# Tuning a minibinder against a bacterial YbaK-like domain

The target is a bacterial YbaK/aminoacyl-tRNA synthetase-associated domain-containing protein.

Target sequence: MTENPYNHAKMSTESEAVESRVISFLDSTGVPFEIVEIDPDFADTAAFCEKYGFPLENSANTIIVASKKKPKTYVAAVVRATRRIDVNHTVKRLMNAGRISFARAEETAELTGMMIGGVTVLALPSQLPIYVDPGLMDLDYIILGGGSRSIKIKVSPEIFGVIPGTMLVDGLTGD

The starting design is a helical minibinder of 65 residues: MYEAFKKKMPEIVEKYPELAELLREAEERGDDFDLALDIVNEAYMYAEAGNQSAYDAALAKFEGR

Backbone model:
């Protein structure tokens, strides 16, 4: 398959735009952070941690959860990579919804304007409830997506105190 | 519905052929494909996170359907 120069330039522009949005948000908070530049082929959490030497327990995954019935409602769940989200009880109850599921990739990308593998709670373009696993607050740092597949953000969990719409949710994760 | 899944999520087919096979089998049996896809999507997300325990718990939902 031959690369199309227009496709390459478009992808780079989209990556730069979303990264700029995330970095601008981080700058506005005054919370110190580090940008970890990565190979996009290793953006998914397990691959990232293995290649770059970060512990899984410090990765904080942002997962969009969607109602099945219309009108569709959405929340963002931020959980430690080693934990399972309690979708069937805790998230369902908080959303006041019937059946829910993890949003599919295309839904997530449309809602967030972010690349799959880089989805983050930082600078979400829509105002949606954000549920955070309280266990993340015990870590000295967390690794968040940077909106693109080319960066991760290393930052204190104190960042959740300055992200609008954030709620610490007891029982967000289970076994 | 399986062929549409392959177009939208080729990464699962390539990287996790066992998950793709579950969907193909679900379609052949006449199962609720949307529900099967929700389960596979959940399992895929945990596989990408390196969380084997959560992956196994997600797939157990196929047997409890």
């Amino acid at each position: 398959m031959t690369e199309n120069p227009y496709n390459h330039a478009k992808m780079s522009t989209e990556s730069e735009a979303v990264e700029s949005r995330v970095i601008s948000f981080l700058d506005s908070t005054g919370v110190p952070f580090e940008i970890v530049e990565i190979d996009p082929d290793f953006a998914d959490t397990a691959a990232f941690c293995e290649k770059y030497g970060f512990p899984l327990e410090n990765s904080a995954n942002t997962i969009i959860v969607a109602s099945k019935k219309k009108p569709k409602t959405y929340v963002a769940a931020v959980v430690r990579a080693t934990r399972r989200i309690d979708v069937n009880h805790t998230v369902k109850r908080l959303m006041n919804a019937g059946r829910i599921s993890f949003a599919r990739a295309e839904e997530t990308a449309e809602l967030t304007g972010m690349m799959i593998g880089g989805v983050t709670v930082l600078a979400l373009p829509s105002q949606l409830p954000i549920y955070v696993d309280p266990g993340l607050m015990d870590l000295d740092y967390i690794i968040l997506g940077g909106g693109s597949r080319s960066i991760k953000i290393k930052v204190s969990p104190e960042i959740f105190g300055v992200i609008p719409g954030t709620m610490l949710v007891d029982g967000l994760t289970g076994d | 519905m399986y062929e549409a899944f392959k177009k939208k999520m080729p990464e699962i087919v390539e990287k996790y052929p066992e998950l793709a096979e579950l969907l193909r089998e679900a379609e052949e049996r006449g199962d609720d494909f949307d529900l099967a896809l929700d389960i596979v999507n959940e399992a895929y997300m945990y596989a990408e996170a390196g969380n084997q325990s959560a992956y196994d718990a997600a797939l157990a939902k196929f047997e409890g359907r």

The site on the target combines strand residues, including Asn61, Ile63, Val79 and Phe102, with nearby helices and loops. The loops bear the basic Lys68, Arg84, Arg99 and Arg104 and the acidic Asp44. The binder meets this surface mainly with its fourth helix.

All structures and outcomes here come from comparing computed models, not from measurement. Each mutant is made from the best design so far, called the reference, and judged against it.

## Asparagine in place of Asp32

What's the likely effect of asparagine in place of the binder's Asp32?

Result: Likely a loss in binding. Neither side chain at this loop position keeps a steady contact with the target, so contacts do not explain the loss. Removing a negative charge near a basic patch may weaken longer-range attraction. Asp32 stays.

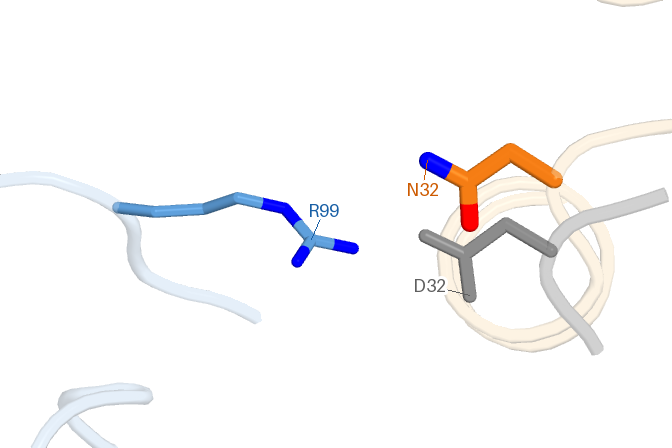
Asparagine (orange) in place of Asp32 (gray), with the target's Arg99 (blue), in the colours used for all close-ups. Throughout, dashed lines are the polar contacts of just the one model drawn; the discussion ignores those that don't recur across predictions.

## Tyrosine in place of Met45

Which better describes the mutant with tyrosine in place of Met45: a stronger binder than the reference, or a weaker one?

Result: A stronger one, by prediction. The methionine, on the fourth helix, lies against the target's Ile63 and Phe102. Tyrosine keeps those contacts and reaches the target's Asn61, touching it and forming a hydrogen bond. The binder's Met9 also meets the target's Ala105. An aromatic ring with a polar tip plausibly suits a hydrophobic patch with a polar edge. This mutant becomes the reference.

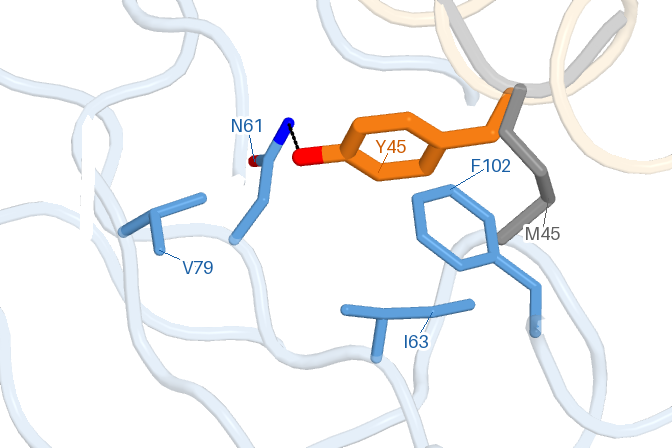
Tyrosine in place of Met45, with the target's Asn61, Ile63, Val79 and Phe102.

## Lysine in place of Leu35

Could you check whether lysine in place of Leu35 gives the target a stronger partner than the reference?

Result: No, the model suggests an equivalent one. The leucine, on the fourth helix, only grazes the target's Arg99, and lysine makes no lasting contact, so there seems little to lose. The reference is unchanged.

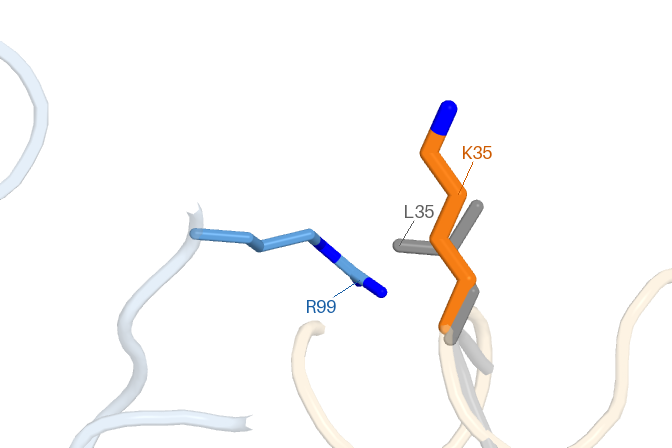
Lysine in place of Leu35, with the target's Arg99.

## Lysine in place of Leu35, tryptophan in place of Ala49, serine in place of Ala57

Do these three replacements together give the binder better affinity than the reference has?

Result: Yes, better predicted affinity. Ala49, on the fourth helix, hardly reaches the target, whereas tryptophan settles against the target's Asn61, Ile63, Val79 and Ala81. Lys35 now lies against the target's Arg99 despite their like charges, and Ser57, on the fifth helix, brushes the target's Arg84 as alanine does.

Elsewhere, the binder's Asn51 gains hydrogen bonds to the target backbone at Ala81 and Arg83 and touches Thr82. The binder's Tyr45 lets go of Asn61, and its Lys15 loses a salt bridge to the target's Asp44.

A large ring filling spare room is the most plausible source of the gain, since Lys35 alone makes no real difference, but no mutant isolates the tryptophan. All three replacements enter the reference.

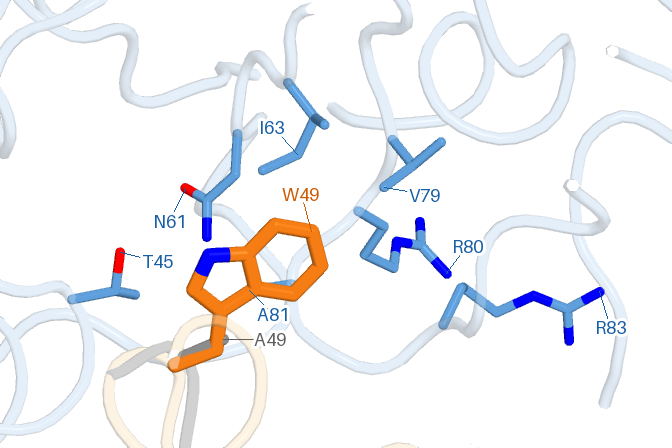
Tryptophan in place of Ala49, with target residues including Asn61, Ile63, Val79 and Ala81.

## Leucine in place of Ile12

What happens to affinity when the binder has leucine in place of Ile12?

Result: Predicted affinity holds steady. This is a conservative replacement on the second helix, where neither residue engages the target. The salt bridge from the binder's Lys15 to the target's Asp44 returns, with no evident benefit. Ile12 stays.

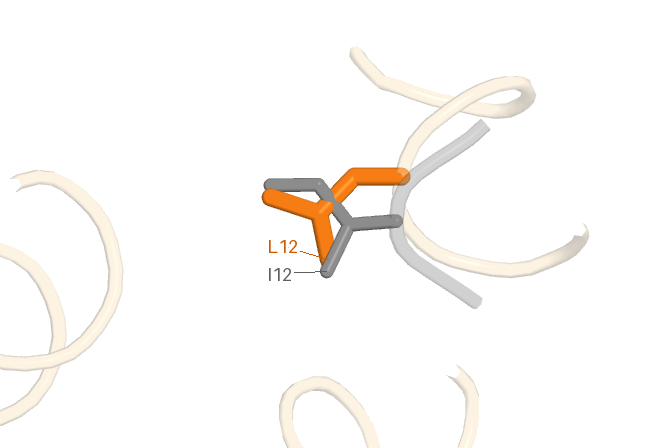
Leucine in place of Ile12, with no target residue near enough to draw.

## Tyrosine in place of Asp38

What's the likely effect of tyrosine in place of Asp38?

Result: Likely a large loss in binding. From the fourth helix, the aspartate forms salt bridges with the target's Lys68, Arg99 and Arg104. Tyrosine rests against the target's Lys68, Ser101 and Arg104 but offers no charge. The binder's neighbouring Asp34 loses its own bridges to the same basic residues, although the Lys15 bridge reappears. A bulky neutral ring seems to upset the whole charged network. Asp38 stays.

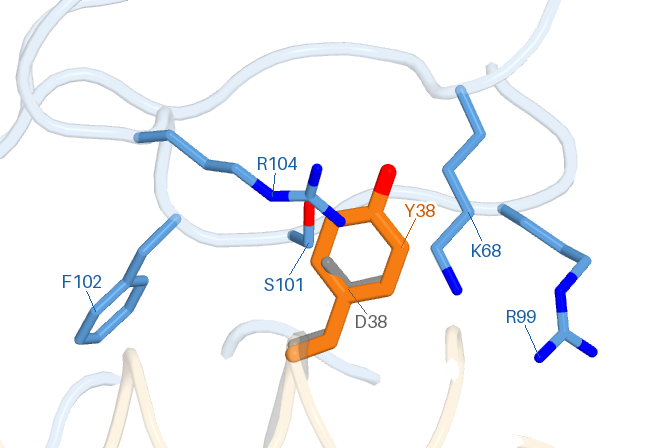
Tyrosine in place of Asp38, with the target's Lys68, Arg99, Ser101, Phe102 and Arg104.

## Tyrosine in place of Glu48

Is the mutant with tyrosine in place of Glu48 a stronger binder than the reference, or a weaker one?

Result: A weaker one, as modelled. The glutamate, on the fourth helix, sits close to the target's like-charged Asp44, and its backbone hydrogen-bonds to that of the target's Thr45 and Ala46. Tyrosine keeps those bonds, removes the charge and adds contact with the target's Ile116. The binder's Tyr45 also reaches Ile116 and bonds to the target backbone at Ala103. These changes look favourable, so the contacts leave the loss unexplained. Glu48 stays.

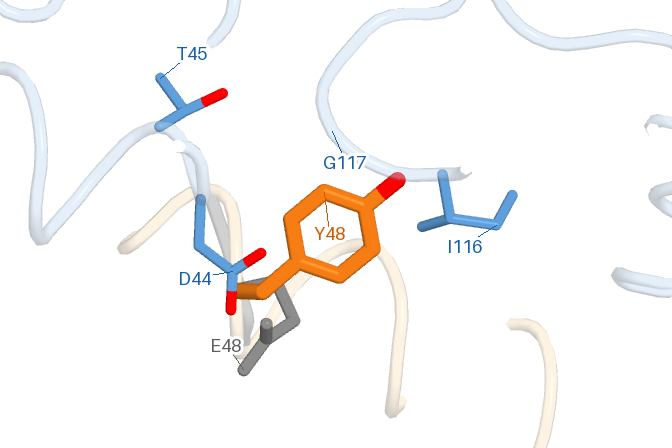
Tyrosine in place of Glu48, with the target's Asp44, Thr45, Ile116 and Gly117.

## Leucine in place of Ile12, phenylalanine in place of Tyr44, serine in place of Ala47

Could you check whether these three replacements give the target a stronger partner than the reference?

Result: No, they are predicted to give an equivalent one. None of the original residues holds a steady contact with the target. Phe44, on the fourth helix, now touches the target's Ile116, while Leu12 and Ser47 remain uninvolved, and the Lys15 bridge forms again. The additions may be too peripheral to matter. None is carried forward.

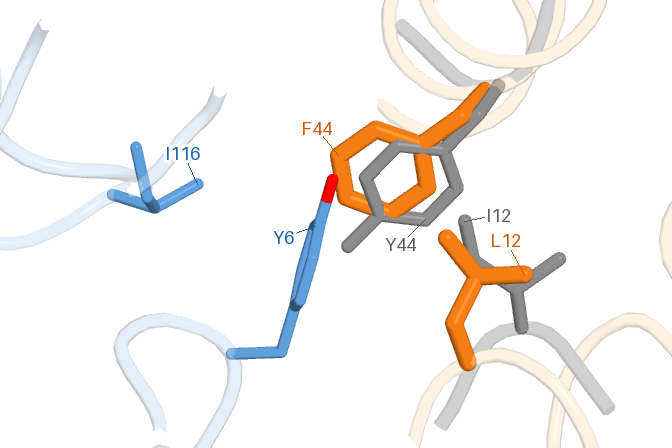
Phenylalanine in place of Tyr44 and leucine in place of Ile12, with the target's Tyr6 and Ile116.

## Histidine in place of Asn51

Does histidine in place of Asn51 give the binder better affinity than the reference has?

Result: No, poorer affinity is expected. From the loop after the fourth helix, asparagine hydrogen-bonds to the target backbone at Ala81, Thr82 and Arg83. Histidine leans on Thr82 and Arg83 but keeps only the bond to Thr82. A new hydrogen bond from the binder's Ser57 to the target's Arg84 does not compensate. The compact amide, both donor and acceptor, probably matches this backbone better than a ring. Asn51 stays.

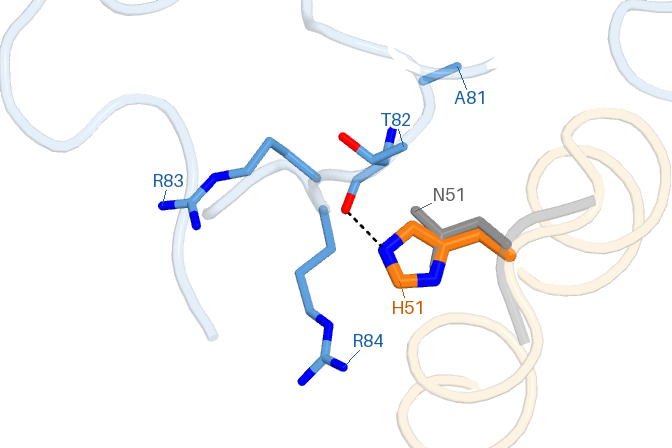
Histidine in place of Asn51, with the target's Ala81, Thr82, Arg83 and Arg84.

## Proline in place of Ala54

What happens to affinity with proline in place of Ala54?

Result: Computed affinity falls. The alanine, on the fifth helix, lies against the target's Arg84, and proline loses that contact. Its rigid ring and lack of a backbone hydrogen-bond donor may also disturb the helix. Ala54 stays.

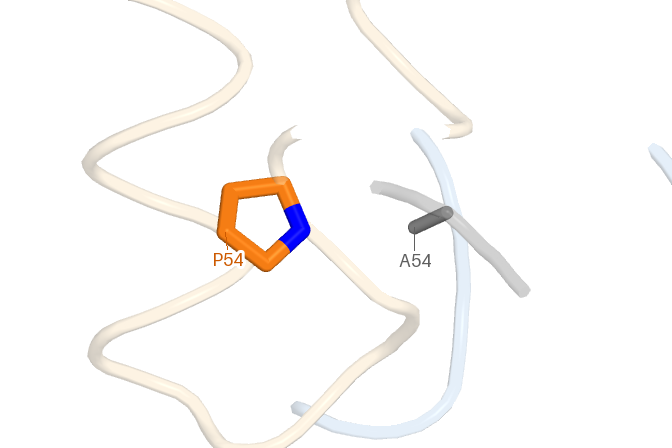
Proline in place of Ala54, with the old binder laid onto the new pose and no target residue near enough to draw.

## Leucine in place of Glu42

What's the likely effect of leucine in place of Glu42?

Result: Likely a large loss in binding. The glutamate, on the fourth helix, rests on the target's Phe102, whereas leucine contacts the target's Tyr74 instead. The binder's Asn41 loses its bond to the target backbone at Ala103, and its Trp49 leaves the target's Ile63. Although leucine might seem a natural partner for an aromatic ring, it appears to unseat the helix. Glu42 stays.

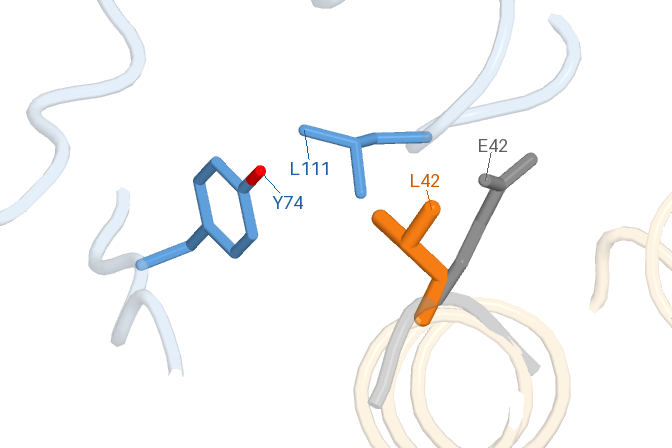
Leucine in place of Glu42, with the target's Tyr74 and Leu111 and the old binder laid onto the new pose.

## Tyrosine in place of Asp34

Which better describes the mutant with tyrosine in place of Asp34: stronger than the reference, or weaker?

Result: Far weaker, by prediction. The aspartate, on the fourth helix, forms salt bridges with the target's Lys68, Arg99 and Arg104, with a backbone hydrogen bond to Arg104 as well. The mutant cannot be placed reliably on the target, so its contacts are unknown. Lost charge pairing, perhaps with added crowding, is a reasonable inference. Asp34 stays.

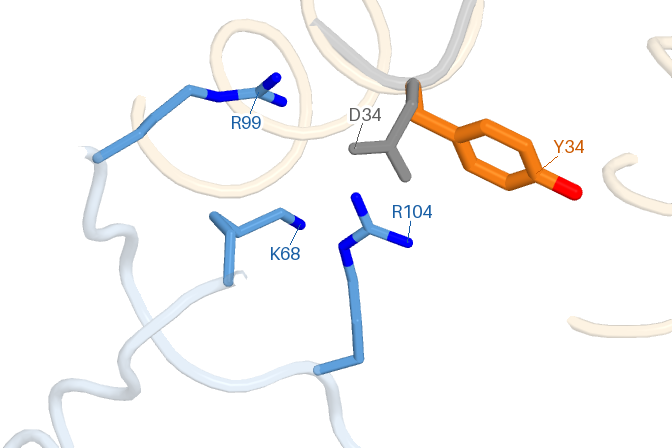
Tyrosine in place of Asp34, laid onto the earlier design's pose, with the target's Lys68, Arg99 and Arg104.

## Glycine in place of Asn41

Could you check whether glycine in place of Asn41 gives the target a stronger partner than the reference?

Result: No, the model gives a much weaker one. From the middle of the fourth helix, asparagine hydrogen-bonds to the target backbone at Phe102 and Ala103. Glycine has no side chain to do this and holds no contact. The missing bonds probably explain the loss, and glycine's flexibility may loosen the helix too. Asn41 stays.

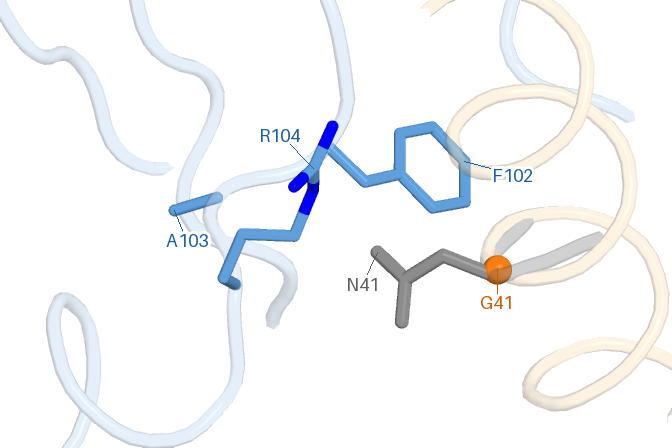
Glycine in place of Asn41, with the target's Phe102, Ala103 and Arg104.

## Lysine in place of Leu37, leucine in place of Asn51, leucine in place of Ala54

Do these three replacements give the binder better affinity than the reference has?

Result: No, far poorer predicted affinity. The binder adopts a different pose. Leu37, on the fourth helix, lies against the target's Arg104, a contact that lysine loses. Leu51 cannot make asparagine's hydrogen bonds to the target backbone and touches the target's Asn61 instead. Position 54 shifts from the target's Arg84 to Arg83. Losing the Asn51 bonds fits the histidine result, but the blame cannot be assigned to one replacement. None is kept.

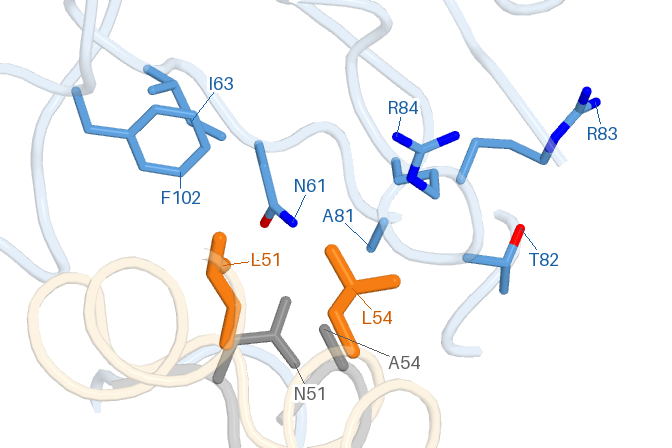
Leucine in place of both Asn51 and Ala54, with target residues including Asn61, Arg83 and Arg84 and the old binder laid onto the new pose.

## Phenylalanine in place of Ala20

What happens to affinity with phenylalanine in place of Ala20?

Result: Predicted affinity rises. Neither residue at this third-helix position has a steady contact with the target. The binder's Lys15 regains its bridge to the target's Asp44, but that also happens in mutants that do not improve, so contacts give no clear explanation. The ring might help the binder's own helices pack. This mutant becomes the reference.

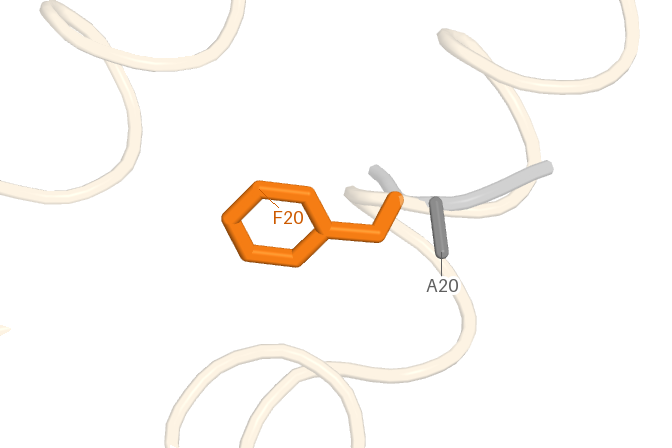
Phenylalanine in place of Ala20, with no target residue near enough to draw.

## Glutamine in place of Asp38

What's the likely effect of glutamine in place of Asp38?

Result: Likely a large loss in binding. In this reference, the aspartate forms salt bridges with the target's Lys68 and Arg104 and a hydrogen bond with its Ser101. With glutamine, the model finds no trustworthy binding arrangement. Both glutamine and tyrosine are neutral and larger than aspartate, which suggests that this position needs negative charge, a short side chain, or both. Asp38 stays.

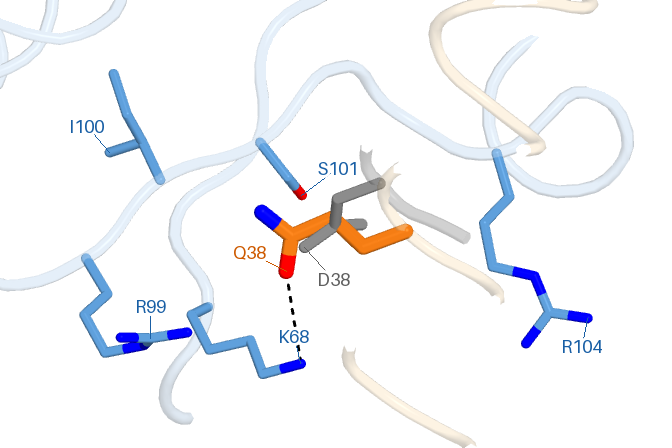
Glutamine in place of Asp38, with the target's Lys68, Arg99, Ile100, Ser101 and Arg104.

## The final design

The best design overall carries Phe20, Lys35, Tyr45, Trp49 and Ser57. It is predicted to bind far better than the starting design, and its interface is modelled with confidence.

Final sequence: MYEAFKKKMPEIVEKYPELFELLREAEERGDDFDKALDIVNEAYYYAEWGNQSAYDSALAKFEGR

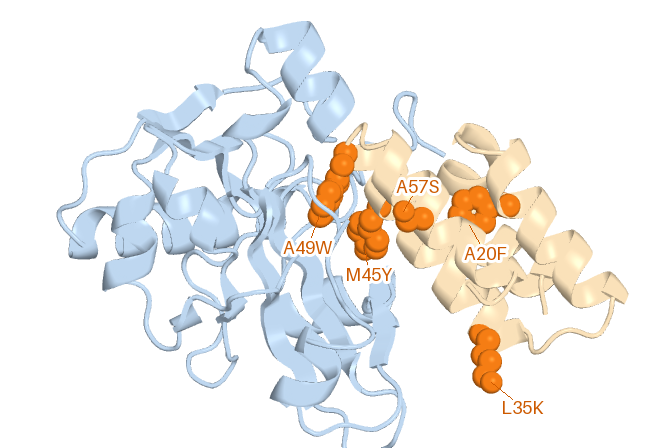
The whole final complex, with the target pale blue, the binder pale orange and the side chains that differ from the start as orange spheres.

## What this target wants from a binder

The predictions favour short acidic side chains at binder positions 34 and 38, facing the target's Lys68 and Arg104, with Arg99 nearby. They also favour asparagines at binder positions 41 and 51, which bond to the target backbone at Phe102–Ala103 and Ala81–Arg83.

Between these anchors, the models favour aromatic bulk. The binder's Tyr45 covers the target's Ile63 and Phe102, and its Trp49, introduced with other replacements, lies over Asn61, Ile63, Val79 and Ala81. The binder's Tyr46, never varied, rests on the target's Arg84 and Phe102. Phenylalanine is preferred to alanine at binder position 20, for reasons that remain unclear.

In the binder, the predictions argue against neutral replacements for Asp32, Asp34 and Asp38, against giving up either asparagine anchor, and against leucine at 42, tyrosine at 48 or proline at 54. Extra contacts at the rim, or relief of an apparent charge conflict, do not by themselves ensure better predicted binding.